The target is a DUF4142 domain-containing protein from Niabella ginsenosidivorans.

Target sequence: MLGSCGLNQKKAVDYNNSLVKIQQEAGLTIVNAENQINTAITGGDSAKAGRLMRETANFVRNAQKKLDSVKYEGEDFGMKAALAETLAFMNQVYAKDYQQWLRLQFAANPNPADLQKAQALMAGDHEKGTDLDKKFLSAQEQFAKNHNIRLIRQNLLK

Starting nanobody, numbered sequentially along the chain: QVQLVESGGGLVQAGGSLRLSCAASGRTFRYNAMGWFRQAPGKEREFVAVVTWSGDFTDYAHSVKGRFTISRDNAKNTVYLQMNSLKPEDTAVYYCAVVNIGIFSYQPSYWGQGTQVTVSS

Folding the sequences together gives this model.
């Protein structure tokens, strides 16, 4: 809390913190889910892996609803839009891409080309997730500079 | 069911090079990514490098980027880690693993036994 700041800076700080809370909770949930999903896959439990993926997609959809309710009456340099794009992407991965990969990984006689394509899709999704995180951070830096907010950075997702 | 055997570790002076190999045998998840991880004494195991089946995607920990190169030979079921410009902080047990690539993480499974790399100053 910036106790000596003016009301406009306090509103900007509160807005940033609301978005950061959503972003951090989603990121930590995804990392924990990926760990649990990997444990299920390693144990041969594809049904549990699929269930965890669906639960993760449900969490992300709830995060999208939370984001929709956050309002700000100024220039945000695309911060909210960037986070919305990230959450939509997370939902697509856990509702579709990862499910497809899982089915092929546990299929009795999968087409080798399909397996290679599914792995390439997941690698591409990893790269896209990194790029979307950079979009949010870039927008956040512009917002913070405009409001003289000092940001504290940590590598929460790696 | 799955066996990964690392080799090529040893003692090397700072600035030197080593090439690690990881021979895979038994059943693996088909067309899986493979990676290298390392664990220094008293520290948690950390990501070093990953490569997809096709080789089209690779990634590295920031601390090794530009010095280490991961590659694979699918005909031999072998993954390599070429380590150049070695530093004392690279001293660790190096493990190879099958990797599941997530959006925000590289999730290892099916660990090898490890090979010791010691870099003297």
């Amino acid at each position: 809390m910036l106790g000596s700041c003016g009301l406009n800076q306090k509103k900007a700080v509160d807005y940033n913190n609301s978005l950061v809370k959503i972003q951090q909770e989603a990121g930590l949930t995804i990392v924990n889910a990926e760990n649990q999903i990997n444990t299920a896959i390693t144990g041969g439990d594809s049904a549990k892996a699929g269930r965890l993926m669906r639960e993760t997609a449900n969490f992300v959809r709830n995060a999208q609803k939370k984001l929709d309710s956050v309002k700000y009456e100024g220039e945000d340099f695309g911060m909210k839009a960037a986070l919305a794009e990230t959450l939509a992407f997370m939902n697509q991965v856990y509702a579709k891409d990862y499910q497809q990969w899982l089915r092929l990984q546990f299929a009795a006689n999968p087409n080798p080309a399909d397996l290679q394509k599914a792995q390439a899709l997941m690698a591409g999704d990893h790269e896209k997730g990194t790029d979307l995180d950079k979009k949010f951070l870039s927008a956040q830096e512009q917002f913070a500079k405009n409001h003289n907010i000092r940001l504290i950075r940590q590598n929460l997702l790696k | 069911q799955v066996q990964l055997v690392e080799s090529g570790g040893g003692l090397v002076q700072a600035g030197g090079s080593l090439r690690l190999s990881c021979a895979a045998s038994g059943r693996t998840f088909r067309y899986n990514a493979m990676g290298w991880f390392r664990q220094a004494p008293g520290k948690e195991r950390e990501f070093v490098a990953v490569v997809t089946w096709s080789g089209d995607f690779t990634d590295y920990a920031h601390s090794v980027k530009g010095r280490f190169t991961i590659s694979r030979d699918n005909a031999k079921n072998t993954v390599y880690l070429q380590m150049n410009s070695l530093k004392p902080e690279d001293t660790a047990v190096y493990y190879c693993a099958v990797v599941n690539i997530g959006i925000f993480s590289y999730q290892p499974s099916y660990w090898g036994q490890g090979t010791q790399v010691t870099v003297s100053s």

The structures and binding effects described here all come from computational prediction, and none from measurement.

What happens when the nanobody takes A33T and P108H together? Ala33 in CDR1 only grazes the target's Gln119, while the backbone of Pro108 in CDR3 hydrogen-bonds to the target's Asn38.

Result: The pair is predicted to diminish binding greatly, and the starting design remains the incumbent. No reliable complex emerges. Losing proline's rigidity could unsettle CDR3, but either substitution might be responsible.

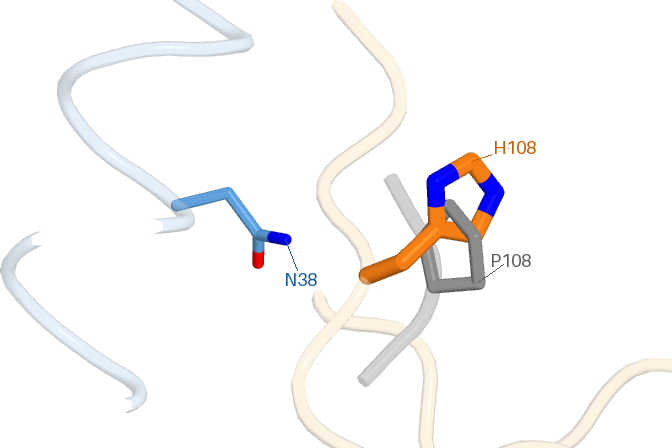
P108H overlaid on the earlier pose near target Asn38, with the old side chain gray, the new one orange and the target blue. Dashes in these pictures mark polar contacts in a single prediction; only those that persist from model to model count as bonds in the text.

What does Y106S do? Tyr106 in CDR3 both packs against and hydrogen-bonds to the target's His126.

Result: The predicted effect is strongly negative, with no dependable pose. Serine keeps a hydroxyl but lacks the ring, so it probably can neither cover the histidine nor reach it.

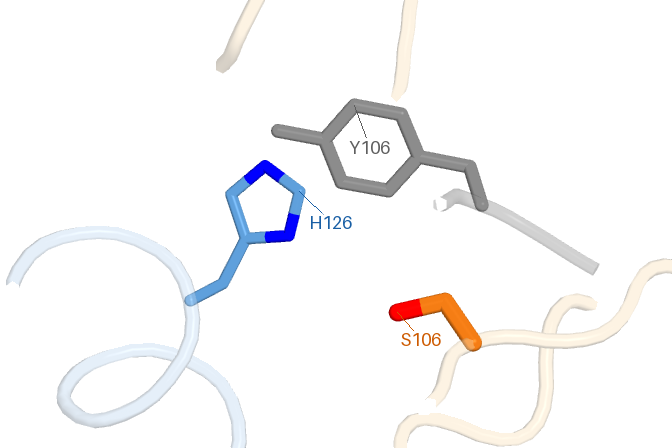
Y106S overlaid on the earlier pose near target His126.

How does S105T fare? Ser105 in CDR3 hydrogen-bonds to the target's Glu34 through both its backbone and its side chain.

Result: This substitution is predicted to boost binding, and the design becomes the incumbent. Thr105 keeps the bonds to Glu34 and also packs against the target's Val31. Its extra methyl group likely adds hydrophobic contact without giving up the hydroxyl.

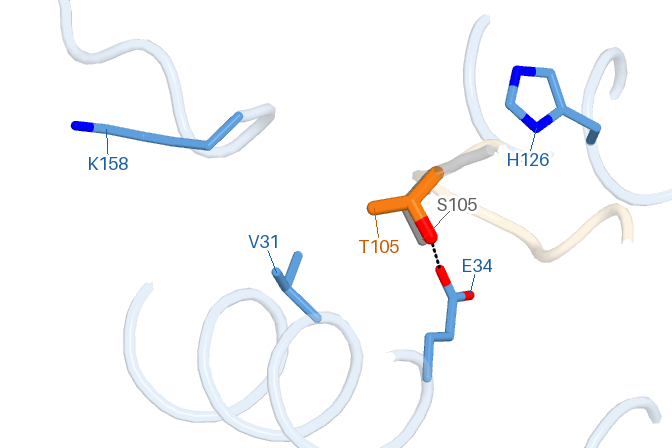
S105T with target Val31, Glu34, His126 and Lys158.

What follows from Q107H? Gln107 in CDR3 lies against the target's Glu34, Asn35 and Asn38, and hydrogen-bonds to Asn35.

Result: Predicted binding is diminished, so Gln107 stays. Histidine bonds to Glu34 but loses Asn35, and the backbones of the binder's Phe104 and Thr105 let go of Glu34. The new bond seems a poor trade for the network it disturbs.

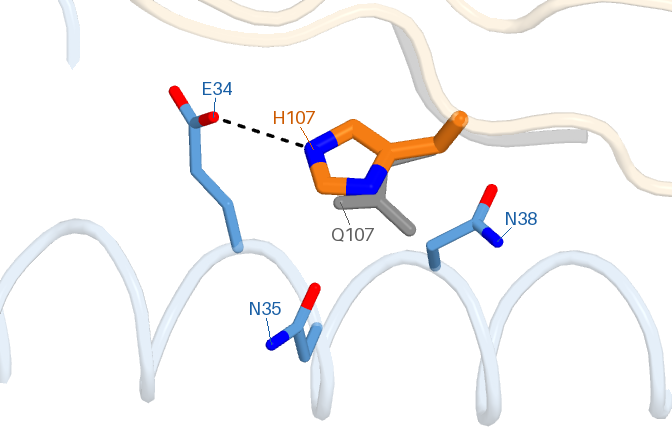
Q107H with target Glu34, Asn35 and Asn38.

What is the effect of F57V? Phe57 in CDR2 rests on the target's Ala123 and Glu127.

Result: The predicted effect is negative, and the incumbent stands. Valine reaches only Ala123, and the binder's Asn100 loses its packing on the target's Trp101. A small branched side chain may cover this helix surface less well than a ring.

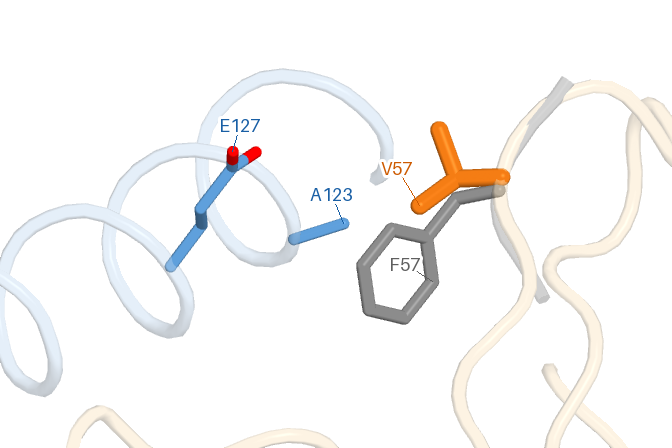
F57V with target Ala123 and Glu127.

How does the design respond to I103R? Ile103 in CDR3 sits against the target's Phe89, Val93 and Tyr94, and its backbone hydrogen-bonds to Glu34 and His126.

Result: Arginine is predicted to diminish binding and is not kept. The backbone bonds survive, but the side chain leaves the hydrophobic cluster to contact the target's Gly129 and form a salt bridge with Asp133. The ion pair apparently cannot repay the lost nonpolar packing.

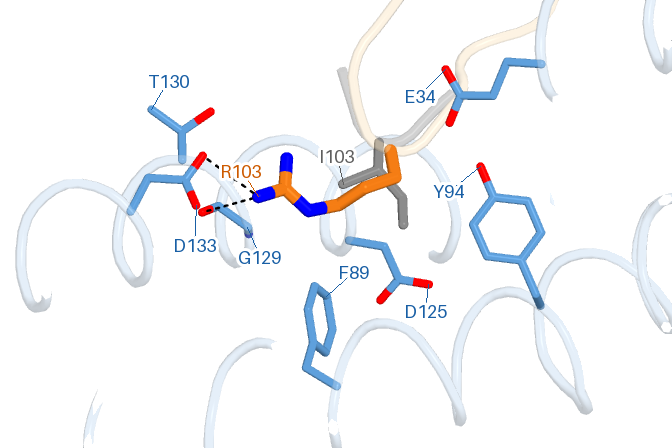
I103R with target Glu34, Phe89, Tyr94, Asp125, Gly129, Thr130 and Asp133.

What do T52N and G102K do in combination? Thr52 in CDR2 packs on the target's Gln119, and the backbone of Gly102 in CDR3 hydrogen-bonds to the target's His126.

Result: A large negative effect is predicted, and the complex has no trustworthy pose. A long, charged lysine may not fit where glycine brings the loop close to the target, though its effect cannot be separated from that of T52N.

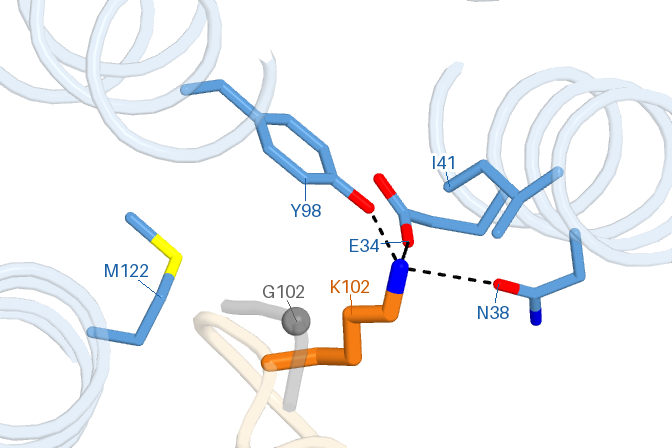
G102K with target Glu34, Asn38, Ile41, Tyr98 and Met122.

What about F57L? The incumbent still has Phe57 lying across the target's Ala123 and Glu127.

Result: Leucine is predicted to diminish binding, so phenylalanine remains. Leu57 touches both target residues, although the binder's Thr52 loses contact with the target's Gln119. Taken with valine, this suggests that a flat aromatic face matters more than simply reaching the same partners.

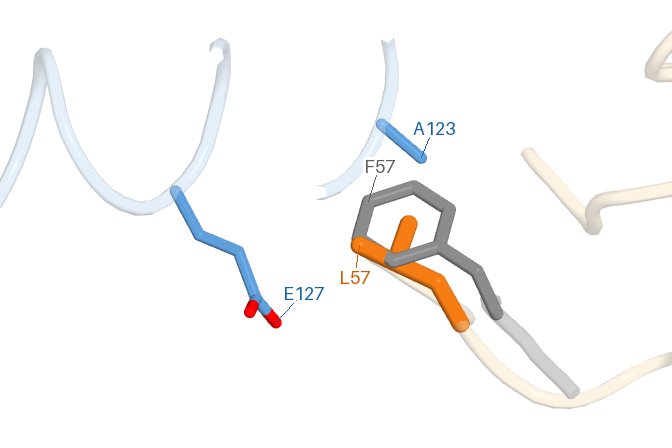
F57L with target Ala123 and Glu127.

What comes of pairing W53Y with F104R? Trp53 in CDR2 packs on the target's Gln116 and makes a backbone hydrogen bond to Gln119. Phe104 in CDR3 touches the target's Ile30, Val31, Met90 and Leu157, with a backbone bond to Glu34.

Result: The predicted effect is positive, and both substitutions enter the incumbent. Tyr53 preserves the tryptophan's contacts. Arg104 gives up Met90 and Leu157, keeps the rest and forms a salt bridge with the target's Asp133. Next door, Ile103 gains packing on the target's Ile30 and Asp125 but loses its bond to His126.

Reaching Asp133 while position 103 stays hydrophobic is a plausible source of the gain, but neither substitution is tested alone.

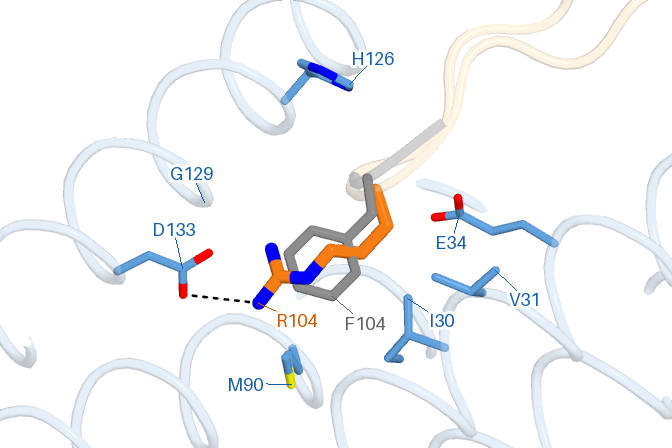
F104R with target Ile30, Val31, Glu34, Met90, His126, Gly129 and Asp133.

Where does Y53L lead? The binder's Tyr53 leans on the target's Gln116 and bonds to Gln119 through its backbone.

Result: Predicted binding is essentially unchanged, and Tyr53 stays. Leucine keeps those contacts and adds the target's Leu115, while the binder's Tyr31 shifts from target Pro112 to Pro110 and loses its bond to Gln119. An aromatic ring seems dispensable at position 53.

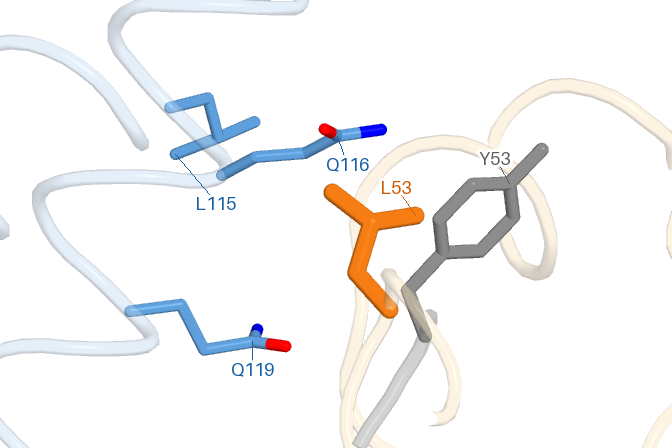
Y53L with target Leu115, Gln116 and Gln119.

How does Q107V fare? The binder's Gln107 packs along the target's Glu34, Asn35 and Asn38, with a hydrogen bond to Asn35.

Result: Valine is predicted to diminish binding, leaving the incumbent in place. It still touches Glu34 and Asn38 but, like histidine, loses Asn35. That shared loss suggests glutamine's length and amide group suit this polar patch.

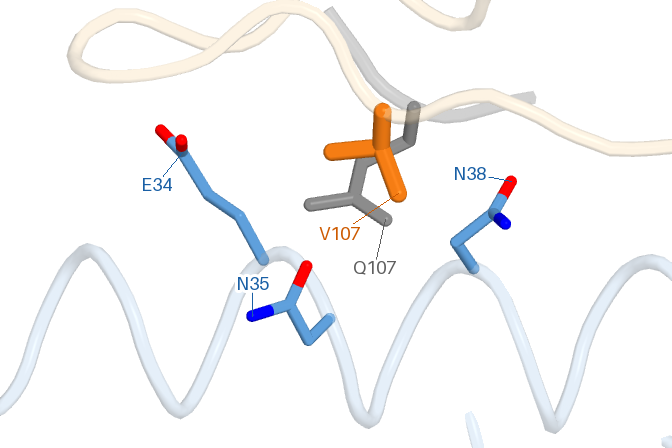
Q107V with target Glu34, Asn35 and Asn38.

What does S109N change? Ser109 in CDR3 makes only glancing contact with the target's Asn38 and Thr42.

Result: The predicted effect is neutral, and serine is retained. Asparagine hydrogen-bonds to both target residues, yet at the edge of an interface such bonds may merely replace ones made with water.

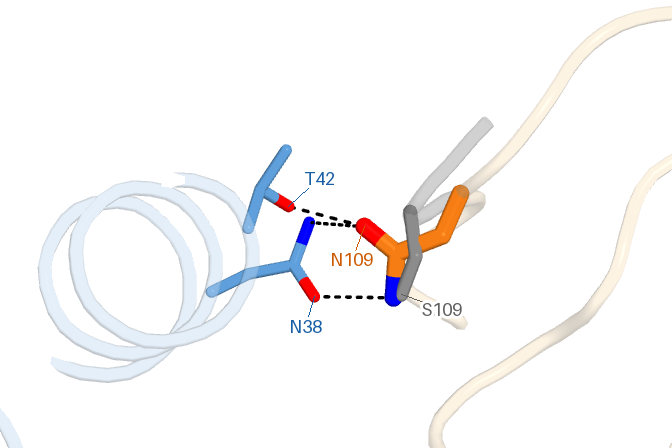
S109N with target Asn38 and Thr42.

What happens with I103D? The binder's Ile103 now packs among the target's Ile30, Phe89, Met90, Val93, Tyr94 and Asp125, and its backbone bonds to Glu34.

Result: Aspartate is predicted to diminish binding sharply, and no credible pose is found. It would put a negative charge in a largely hydrophobic pocket near the target's own acidic residues. Unlike arginine, it is probably too short to carry that charge elsewhere.

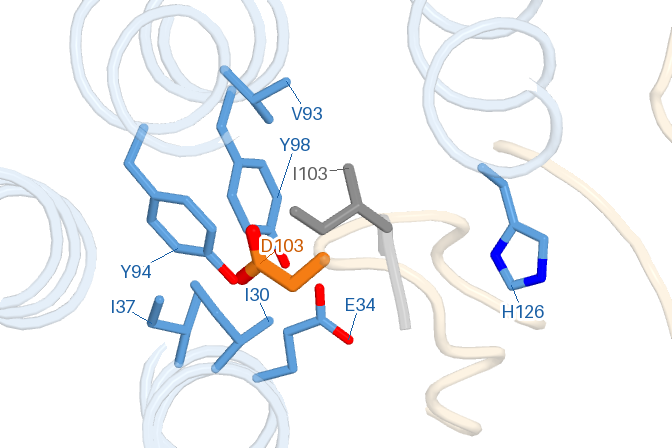
I103D overlaid on the earlier pose with target Ile30, Glu34, Ile37, Val93, Tyr94, Tyr98 and His126.

What is the effect of Y31M? Tyr31 in CDR1 lies on the target's Pro112 and Leu115, and its backbone hydrogen-bonds to Gln119.

Result: Little change in binding is predicted, so the incumbent holds. Methionine keeps the packing and adds Gln116 but loses the Gln119 bond. Nearby, the binder's Arg30 meets target Pro110 and its Asn32 bonds to target Gln105. These gains and losses may roughly cancel.

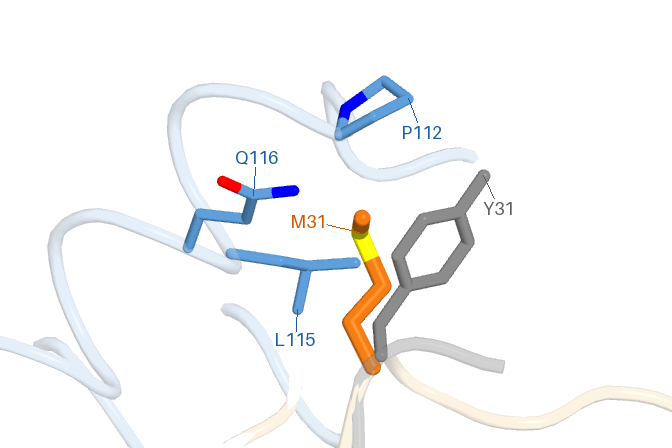
Y31M with target Pro112, Leu115 and Gln116.

How does the design respond to F57W? The binder's Phe57 covers the target's Ala123 and Glu127.

Result: The predicted effect is negligible, and Phe57 stays. Tryptophan packs only on Ala123, as valine does, yet without valine's penalty. That points to the aromatic surface, more than contact with Glu127, as the useful feature.

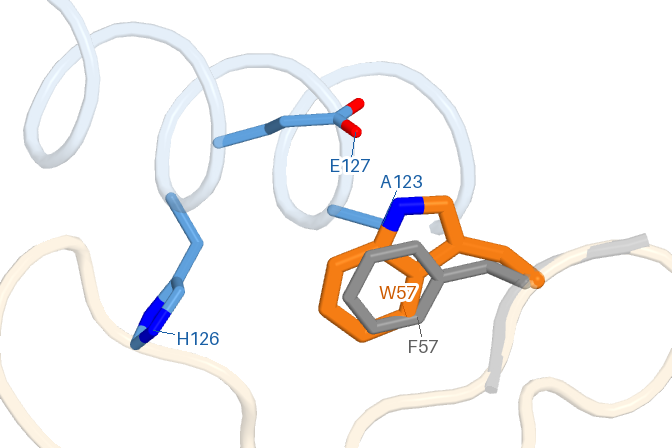
F57W with target Ala123, His126 and Glu127.

What follows from S109K? The binder's Ser109 just brushes the target's Asn38 and Thr42.

Result: Predicted binding stays about level, and lysine is not adopted. It only skims the target's Ile41 and Thr42. Elsewhere, the binder's Ile103 regains its bond to target His126 while some packing is lost. Position 109 appears too peripheral to matter much.

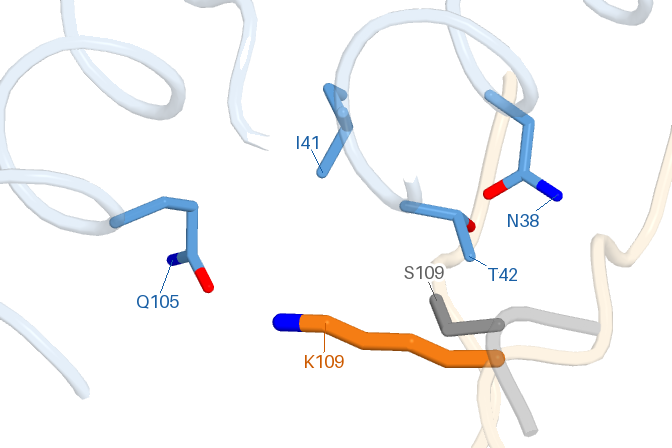
S109K with target Asn38, Ile41, Thr42 and Gln105.

What does I103L do? The binder's Ile103 occupies the pocket lined by the target's Ile30, Phe89, Met90, Val93, Tyr94 and Asp125, with its backbone bonded to Glu34.

Result: Leucine is predicted to boost binding and joins the incumbent. It keeps all those contacts except Ile30 and restores the backbone bond to the target's His126. The binder's Ile101 trades target His126 for Met122, and Arg104 and Gln107 each shed a little packing. Moving the branch point away from the backbone may let the loop settle better while keeping the pocket filled.

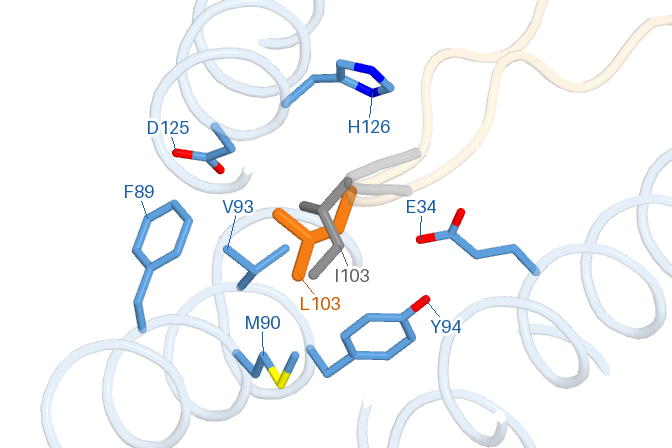
I103L with target Glu34, Phe89, Met90, Val93, Tyr94, Asp125 and His126.

How does F57L fare in this incumbent? The binder's Phe57 now packs only on the target's Ala123.

Result: The predicted effect is negative, and phenylalanine is kept. Leucine also touches Ala123, so the contacts alone do not explain the drop, though it fits the apparent preference for an aromatic ring.

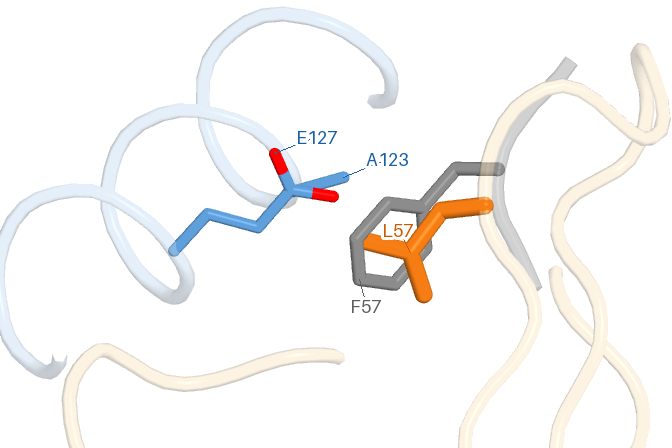
F57L with target Ala123 and Glu127.

The best design overall carries W53Y, I103L, F104R and S105T. It is predicted to bind far better than the starting nanobody, and its interface is modelled with confidence.

Final sequence: QVQLVESGGGLVQAGGSLRLSCAASGRTFRYNAMGWFRQAPGKEREFVAVVTYSGDFTDYAHSVKGRFTISRDNAKNTVYLQMNSLKPEDTAVYYCAVVNIGLRTYQPSYWGQGTQVTVSS

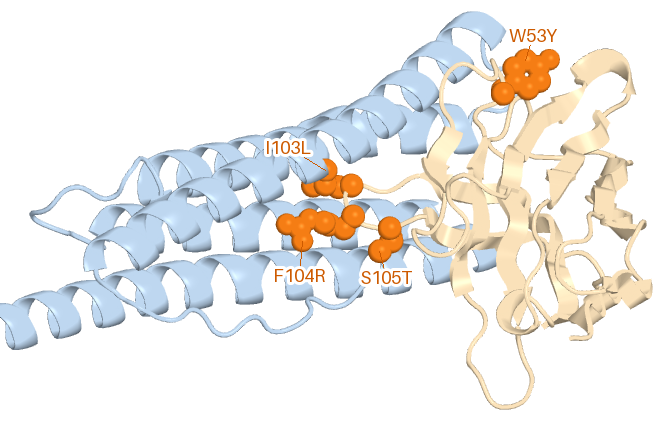
The whole final complex, with the target pale blue, the binder pale orange and the side chains that differ from the start as orange spheres.

The predictions favor a binder whose CDR3 carries the interface, gripping the target's Glu34 and His126 with backbone hydrogen bonds. Position 103 wants a hydrophobic side chain, leucine being the best tried, for the pocket formed by the target's Phe89, Met90, Val93 and Tyr94. Arginine fits at 104, where it reaches target Asp133, although its benefit is seen only alongside W53Y. Threonine at 105 serves both target Glu34 and Val31, tyrosine at 106 holds target His126, and glutamine at 107 bonds to target Asn35.

Outside CDR3, the predictions favor an aromatic residue at binder position 57, over the target's Ala123. Binder positions 31 and 53 tolerate the nonaromatic hydrophobic replacements tried, and 109 is indifferent to asparagine or lysine.

The changes to avoid in the binder are a charge at 103, a small residue at 106, an aliphatic one at 57, and anything at 107 that abandons target Asn35. Gly102 and Pro108 are also prudent to keep, although the evidence for each comes only from a paired substitution.